The nanobody covered a mostly helical surface of Listeria chorismate mutase, where hydrophobic patches lay among charged side chains and an adjoining loop. All structures and binding effects described here were computed, and none were measured.

Target: METIKEYRKLINEIDFKLIRNIKARNLIVQSIGKIKSDKKINIMQEDRISELMNERKEIARKMQIDQEFIEDIFKLIVSQSCRLEEDIFKAEVNNK

Starting nanobody: QVQLVESGGGSVQAGGSLRLSCAASGSTSNISIVGWFRQAPGKEREGVAALIVSDGSTYYANSVKGRFTVSLDNAKNTVYLQMNSLKPEDTALYYCAAGQRPYYPGFLYGLNIYWGQGTQVTVSA

A model of the two together, with the target as the first chain:
């Protein structure tokens, strides 16, 4: 049916925007990782950890999106961010 | 919070050996990567060695490969750098660093990063 085909096209367009936003976030995380390494600064984020996730969950609640689902997405995104920063750590060793 | 304390630095003649230690204390769960960096006067800081905690993989700067060995004693929360065949160009302030994956679900900006205050290594000709 043409209506289903049109909806599939819209989903594909949204999925490309999601991937673009993930890439943009990764670039920012890489910039943060370089600052952490360059400045020899202990970076402590524990005092605000639950606040940051609660903010994302509250946005989900207002949009009538399952909060647990959004929390799971951000756990995956954070895991990727940690891997990117580990790669920066390794690259500082391997460059020499 | 994690506190890193280096020890084992000192003065040695070229060809000698030193073993650096980096004791980690505090909330050390989920440390995922540890390493050693160094900075000589007037030079940029450089990475020396790194160790991935999950699988024990190690990485070395070309200038130290074959001479230096990084290792981890999980029971003591201590990272070591064994430095053999030391050269005057190894003279530097050596820093321990650790990256910690947060285990709490609200953390959004990647690793916690901790640095020691450094221990001096001086290699005379």
């Amino acid at each position: 049916m043409e209506t289903i085909k049109e909806y599939r096209k819209l989903i594909n367009e949204i999925d490309f925007k999601l991937i673009r936003n993930i890439k943009a976030r990764n670039l920012i995380v890489q910039s943060i990782g370089k600052i952490k390494s360059d400045k020899k600064i202990n970076i402590m984020q524990e005092d605000r950890i639950s606040e940051l996730m609660n903010e994302r969950k509250e946005i989900a609640r207002k949009m009538q999106i399952d909060q647990e689902f959004i929390e799971d997405i951000f756990k995956l995104i954070v895991s990727q961010s940690c891997r990117l920063e580990e790669d920066i750590f390794k690259a500082e060793v391997n460059n020499k | 919070q994690v506190q890193l304390v280096e020890s084992g630095g000192g003065s040695v003649q070229a060809g000698g050996s030193l073993r650096l230690s980096c004791a980690a204390s505090g909330s050390t769960s989920n440390i995922s990567i540890v390493g050693w960096f160094r900075q000589a006067p007037g030079k940029e800081r450089e990475g020396v060695a790194a160790l991935i905690v999950s699988d024990g993989s190690t990485y070395y700067a070309n200038s130290v490969k074959g001479r230096f060995t990084v290792s981890l004693d999980n029971a003591k929360n201590t990272v070591y750098l064994q430095m053999n065949s030391l050269k005057p160009e190894d003279t530097a302030l050596y820093y321990c660093a650790a990256g910690q994956r947060p285990y709490y679900p609200g953390f959004l900006y990647g690793l916690n990063i901790y640095w020691g205050q450094g221990t001096q290594v001086t290699v005379s000709a």

Numbering ran sequentially along each chain, without an antibody scheme. At the start, the nanobody's CDR3 loop lay across target Ile49, Val78 and Cys82, while its CDR1, CDR2 and framework gathered around target Phe89. Each step mutated the parent, the best nanobody so far, and was compared with it.

Step 1, Gly35Ala/Tyr59Trp/Pro105Leu/Asn112Asp, ranked worse. In the parent, Tyr59 (CDR2) rested on target Lys90 and Pro105 (CDR3) on target Lys75, while Gly35 (CDR1) and Asn112 (CDR3) made only glancing contact. The variant could not be placed reliably, so no single mutation could be blamed.

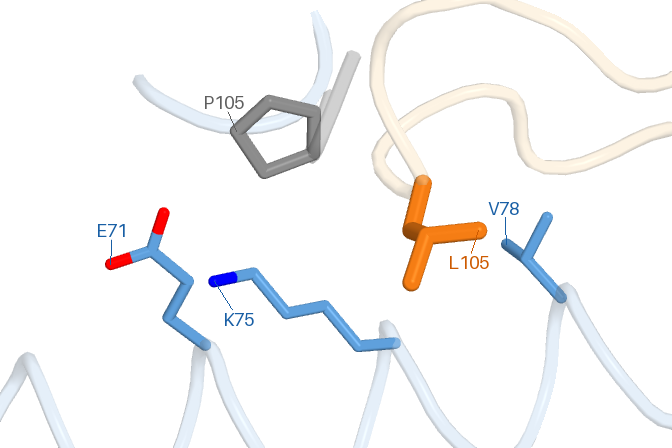
Pro105Leu near target Glu71, Lys75 and Val78, with the old side chain gray, the new one orange and target residues blue. The close-ups each come from a single predicted structure, whose polar contacts are dashed; the text follows the consensus of the predictions, so the two can differ.

In step 2, Leu108Tyr/Leu111Val in CDR3 sent computed binding down. Leu108 had nestled against target Leu52, Arg56, Phe74 and Val78, and Leu111 against target Cys82, Glu85 and Glu86. No dependable pose emerged, perhaps because the larger ring and shorter branch fitted poorly in this loop arrangement.

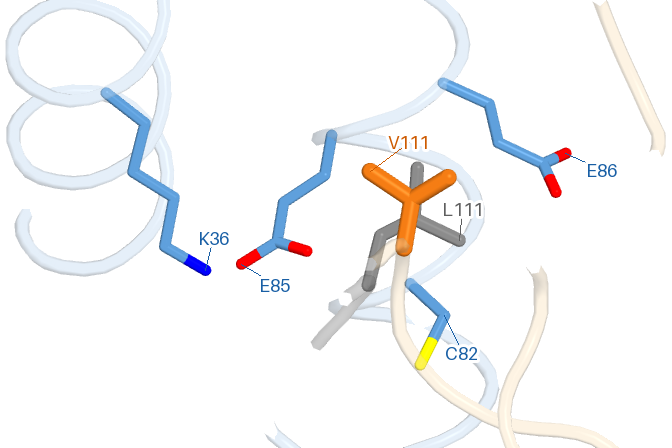
Leu111Val beside target Lys36, Cys82, Glu85 and Glu86.

Step 3 introduced Gly99Val in CDR3 and ranked about the same. Valine packed against target Phe89, which glycine had only grazed, but binder Ala50 lost that ring and binder Arg101 lost target Cys82. Gains and losses may have cancelled, and the parent stayed.

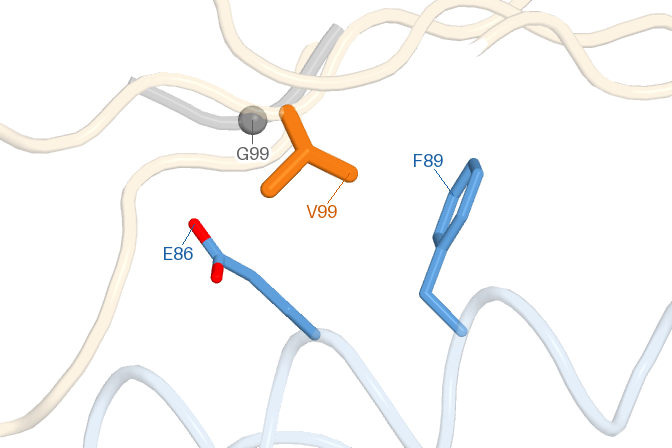
Gly99Val with target Glu86 and Phe89.

Ala50His in CDR2, step 4, was inferior by the score. Alanine's methyl group had touched target Phe89 and Val93. The variant had no trustworthy pose, and a bulky polar ring plausibly suited that hydrophobic spot badly.

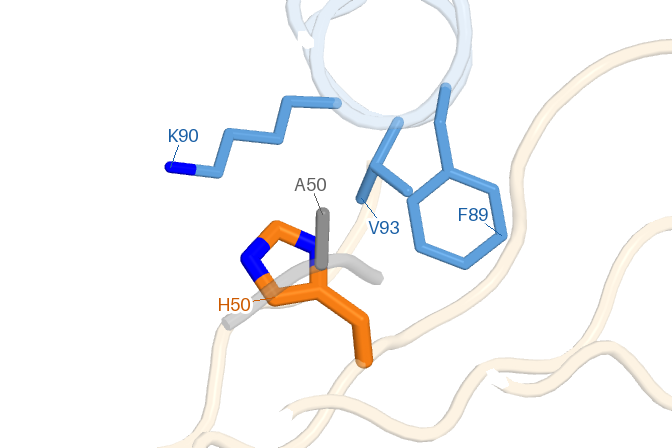
Ala50His near target Phe89, Lys90 and Val93.

Step 5 combined Gly99Val/Pro102Leu/Leu108Tyr/Leu111Val, all in CDR3, and ranked better, becoming the parent. The pose shifted. Val99 met target Phe89, Leu102 reached target Gln45, and Tyr108 lay on target Cys82, away from the old leucine's site. Val111 kept target Glu85 and a backbone hydrogen bond to target Lys36. Three of these mutations had brought no gain in steps 2 and 3, so the benefit seemed to depend on context. Pro102Leu may have freed the loop, but it was never tested alone.

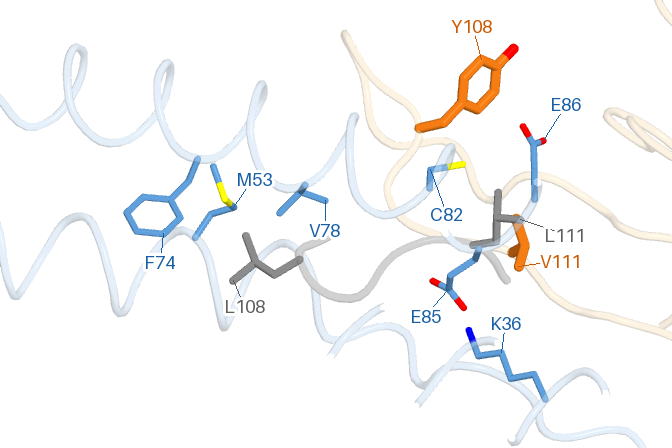
Leu111Val and Leu108Tyr among target Lys36, Val78, Cys82, Glu85 and Glu86.

With Tyr109Leu in CDR3, step 6, computed binding went down. Leucine kept tyrosine's contact with target Ile49 and added target Val78, but binder Phe107 lost both. The new side chain apparently competed with its neighbor for one patch.

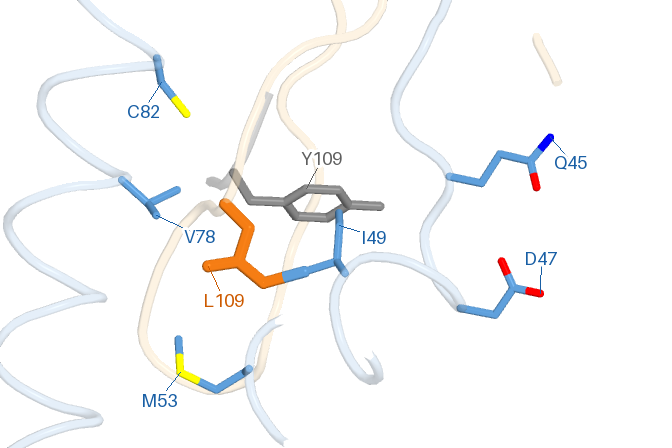
Tyr109Leu near target Gln45, Ile49, Met53 and Val78.

Step 7, Ile52Ala/Gly110Asp/Val111Lys/Tyr114Phe, ranked far worse. Ile52 (CDR2) had leaned on target Lys90. In CDR3, Val111 had touched target Glu85 and Tyr114 target Met44, while Gly110 skimmed the surface. Two new charges so close to the target may have been hard to accommodate, but without a credible pose the cause stayed open.

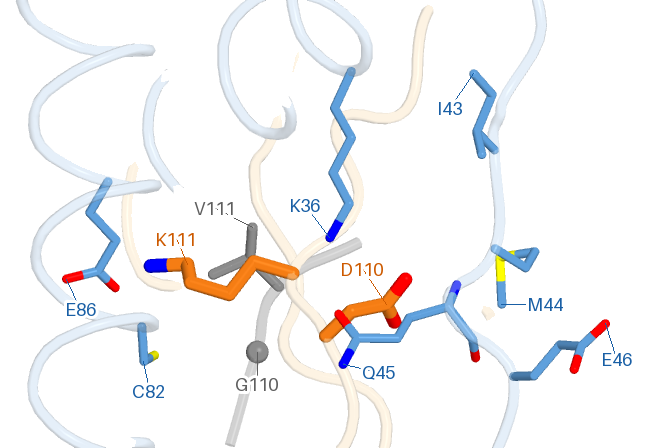
Val111Lys and Gly110Asp laid onto the parent's pose, near target Lys36, Gln45, Cys82 and Glu86.

Arg101His/Val111Thr, step 8, was far inferior by the score. In CDR3, Arg101 had formed a salt bridge with target Glu86, which a shorter, mostly neutral histidine would struggle to keep. Threonine put a hydroxyl where valine had packed on target Glu85. The complex was too uncertain to show which change mattered.

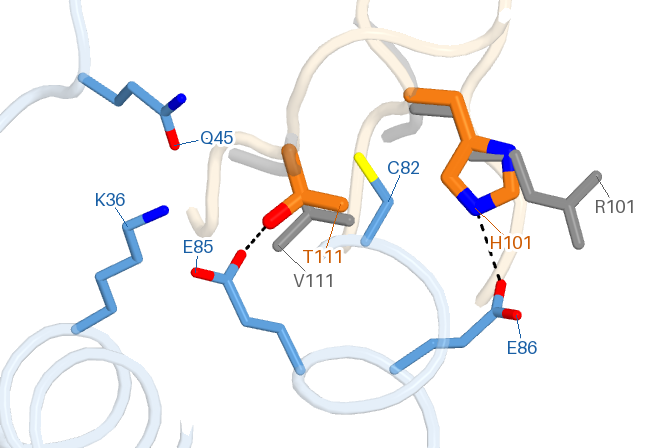
Val111Thr and Arg101His with target Lys36, Cys82, Glu85 and Glu86.

Step 9 made Phe107Tyr/Tyr109Val in CDR3, and the design ranked worse. Phe107 had covered target Ile49, Lys75 and Val78. Its replacement touched target Met53 and Lys75, leaving Ile49 and Val78 to binder Val109. As in step 6, an aliphatic residue at 109 took over the ring's patch, though here the added hydroxyl might also have mattered.

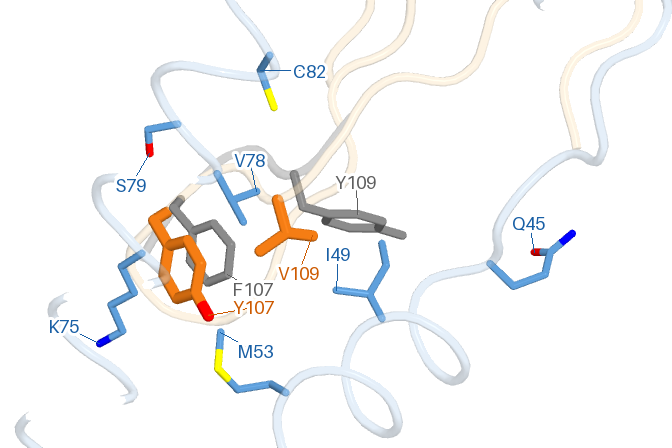
Tyr109Val and Phe107Tyr near target Ile49, Met53, Lys75 and Val78.

Computed binding went up in step 10, when Pro105Gly in CDR3 gave a new parent. Neither residue touched the target consistently. Elsewhere, framework Arg45 regained a hydrogen bond to target Ser37, while binder Val111 lost its bond to target Lys36. The contacts offered no clear explanation, although glycine may have let the loop settle more easily.

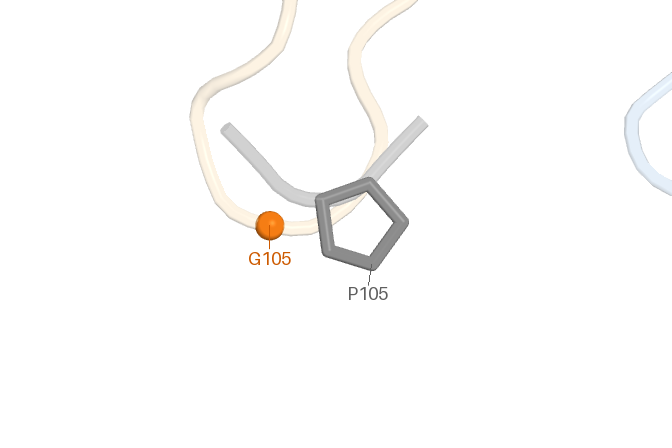
Pro105Gly, with no target residue close enough to be drawn.

Step 11, Ala97Met/Tyr108Asp in CDR3, ranked far worse. Aspartate still touched target Ser79 and Cys82, but lost tyrosine's hydrogen bond to target Glu86 and brought negative charge near that acid. Methionine kept alanine's contact with target Phe89, while binder Ile33 and Phe37 lost theirs. Either repulsion or crowding could have been responsible.

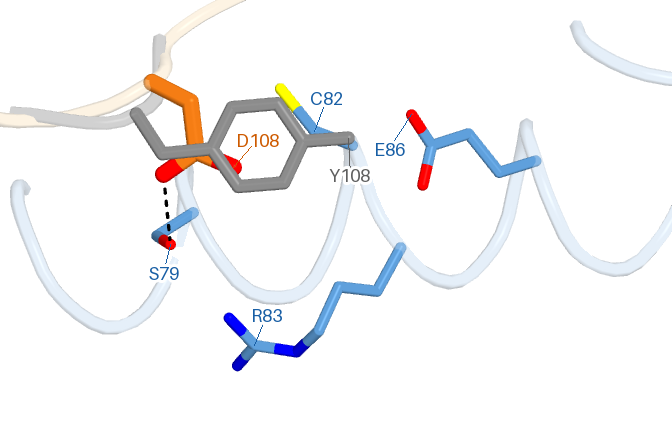
Tyr108Asp beside target Ser79, Cys82, Arg83 and Glu86.

Under Ala50Lys/Phe107Met, step 12, computed binding fell steeply. Ala50 had rested on target Val93, and Phe107 had spanned target Ile49, Met53, Lys75 and Val78. No reliable pose remained. A long, charged side chain and the loss of a flat ring were both plausible costs at these largely hydrophobic sites.

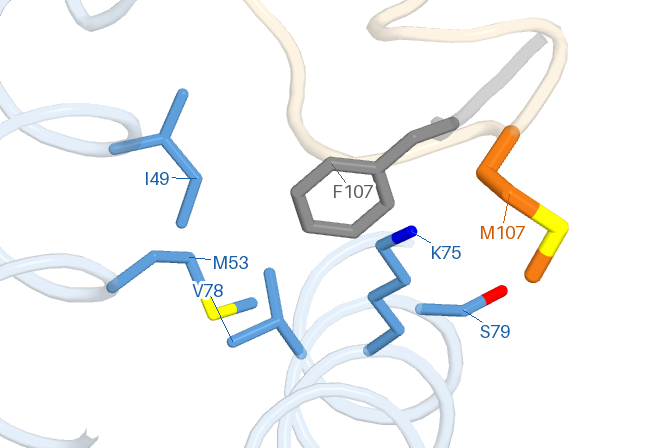
Phe107Met among target Ile49, Met53, Lys75 and Val78.

Step 13 tried Ile33Lys/Tyr109Ile and proved far inferior by the score. Ile33 (CDR1) had packed on target Glu86, Phe89 and Lys90, and Tyr109 on target Met44, Glu46 and Ile49. Lysine would have brought charge beside an aromatic ring and another lysine, but the variant's placement was too doubtful to separate the mutations.

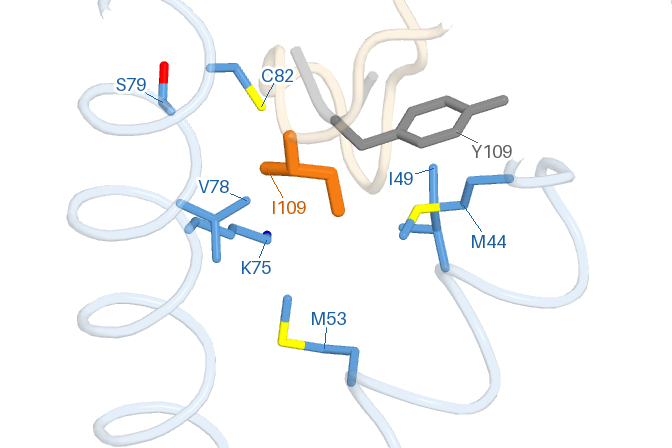
Tyr109Ile near target Met44, Ile49, Met53 and Val78.

Ile33Gln/Ala97Ile/Tyr108Leu/Val111Met, step 14, ranked far worse. Gln33 kept only target Lys90, and Ile97 scarcely reached target Phe89. Leu108 held target Ser79 and Cys82 but had no hydroxyl for target Glu86, while Met111 moved from Cys82 to Glu86. Framework Arg45 also lost its salt bridge to target Glu92. The cost may have been spread over several sites.

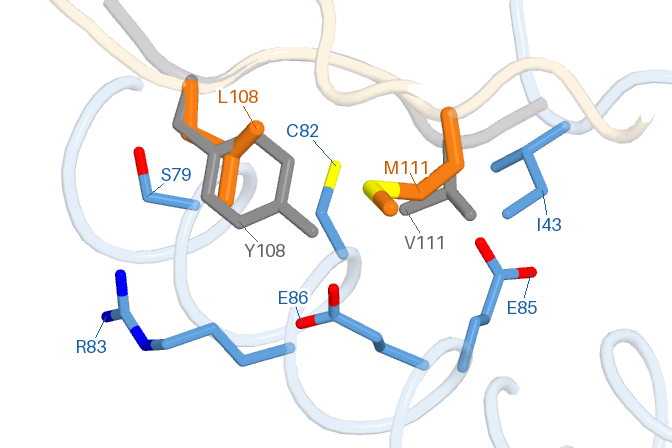
Tyr108Leu and Val111Met with target Ser79, Cys82, Glu85 and Glu86.

Step 15, Tyr59Asp/Tyr104Val, was superior by the score and became the parent. In CDR2, Asp59 added a hydrogen bond to target Asn94, which tyrosine had merely rested against. In CDR3, Val104 kept the contact with target Glu46. Framework Phe37 gained target Val93, and the backbone of framework Gly47 bonded to target Asn95. A carboxylate suited the asparagine's amide, but neither mutation was tested alone.

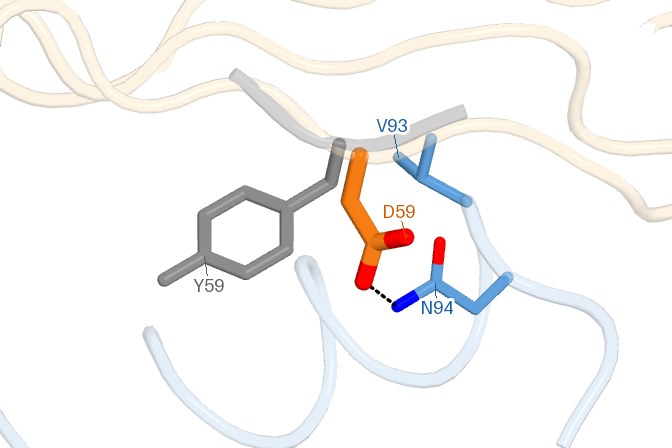
Tyr59Asp beside target Val93 and Asn94.

Phe107Leu, step 16, drove computed binding sharply down, and no convincing pose was found. Phenylalanine had bridged target Ile49, Met53, Lys75 and Val78. Since leucine is also hydrophobic, this lone mutation suggested that the patch needed the ring's size and shape.

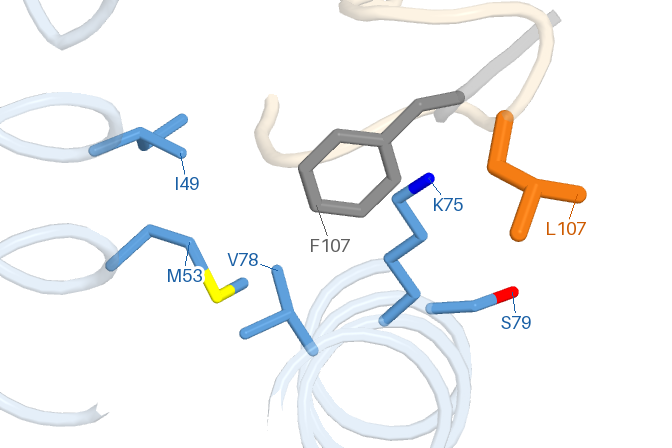
Phe107Leu near target Ile49, Met53, Lys75 and Val78.

Step 17 tested Tyr109Ile alone, and it ranked far worse. Tyrosine had lain along target Met44, Gln45, Glu46 and Ile49, hydrogen bonding to the Glu46 backbone. Isoleucine gave up that bond and turned toward target Ile49, Lys75 and Val78, while binder Phe107 lost Ile49. As with leucine and valine here, it seemed to intrude on its neighbor's site.

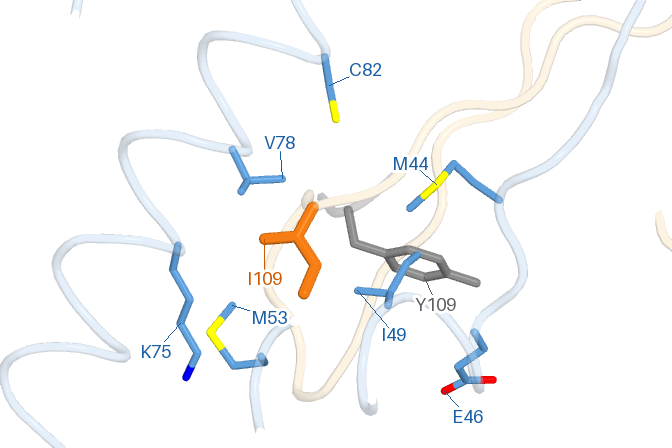
Tyr109Ile among target Met44, Glu46, Ile49, Lys75 and Val78.

Ser57Lys in CDR2, step 18, left computed binding about level, and the parent was retained. Neither side chain made a lasting target contact, so the added charge probably had little to act on.

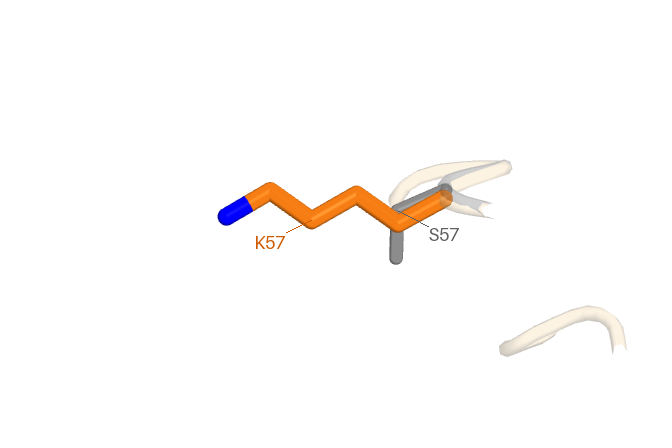
Ser57Lys, with no target residue near enough to be drawn.

The best design came from step 15 and carried Tyr59Asp/Gly99Val/Pro102Leu/Tyr104Val/Pro105Gly/Leu108Tyr/Leu111Val. It ranked far better than the start, and its predicted interface was moderately confident.

Final nanobody: QVQLVESGGGSVQAGGSLRLSCAASGSTSNISIVGWFRQAPGKEREGVAALIVSDGSTDYANSVKGRFTVSLDNAKNTVYLQMNSLKPEDTALYYCAAVQRLYVGGFYYGVNIYWGQGTQVTVSA

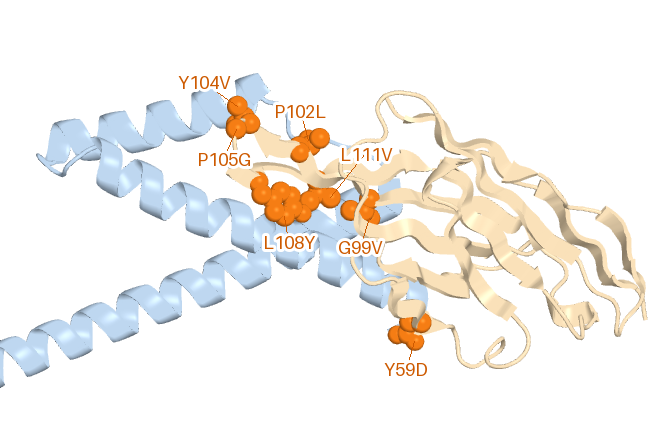
The final complex, with the target pale blue, the binder pale orange and side chains that differ from the start as orange spheres.

For this target, the predictions most clearly favored two aromatic residues in CDR3: Phe107 over the patch around target Ile49, Met53 and Val78, and Tyr109 along target Met44 to Glu46. Glycine was preferred to proline at binder position 105. With less certainty, they favored surrounding target Phe89 and Val93 with nonpolar binder residues (Ile33, Phe37, Ala50, Ala97 and Val99), keeping 50 and 97 small, and placing a compact Val111 on target Cys82 and Glu85. In the shifted pose, target Glu86 was served by a salt bridge from binder Arg101 and a hydrogen bond from binder Tyr108. At the edges, binder Asp59 paired with target Asn94, and the untested framework Arg45 with target Asp38 and Glu92. The predictions disfavored aliphatic replacements at binder 107 or 109 and extra bulk at 50, as well as combinations that put new charges at 33, 108, 110 or 111.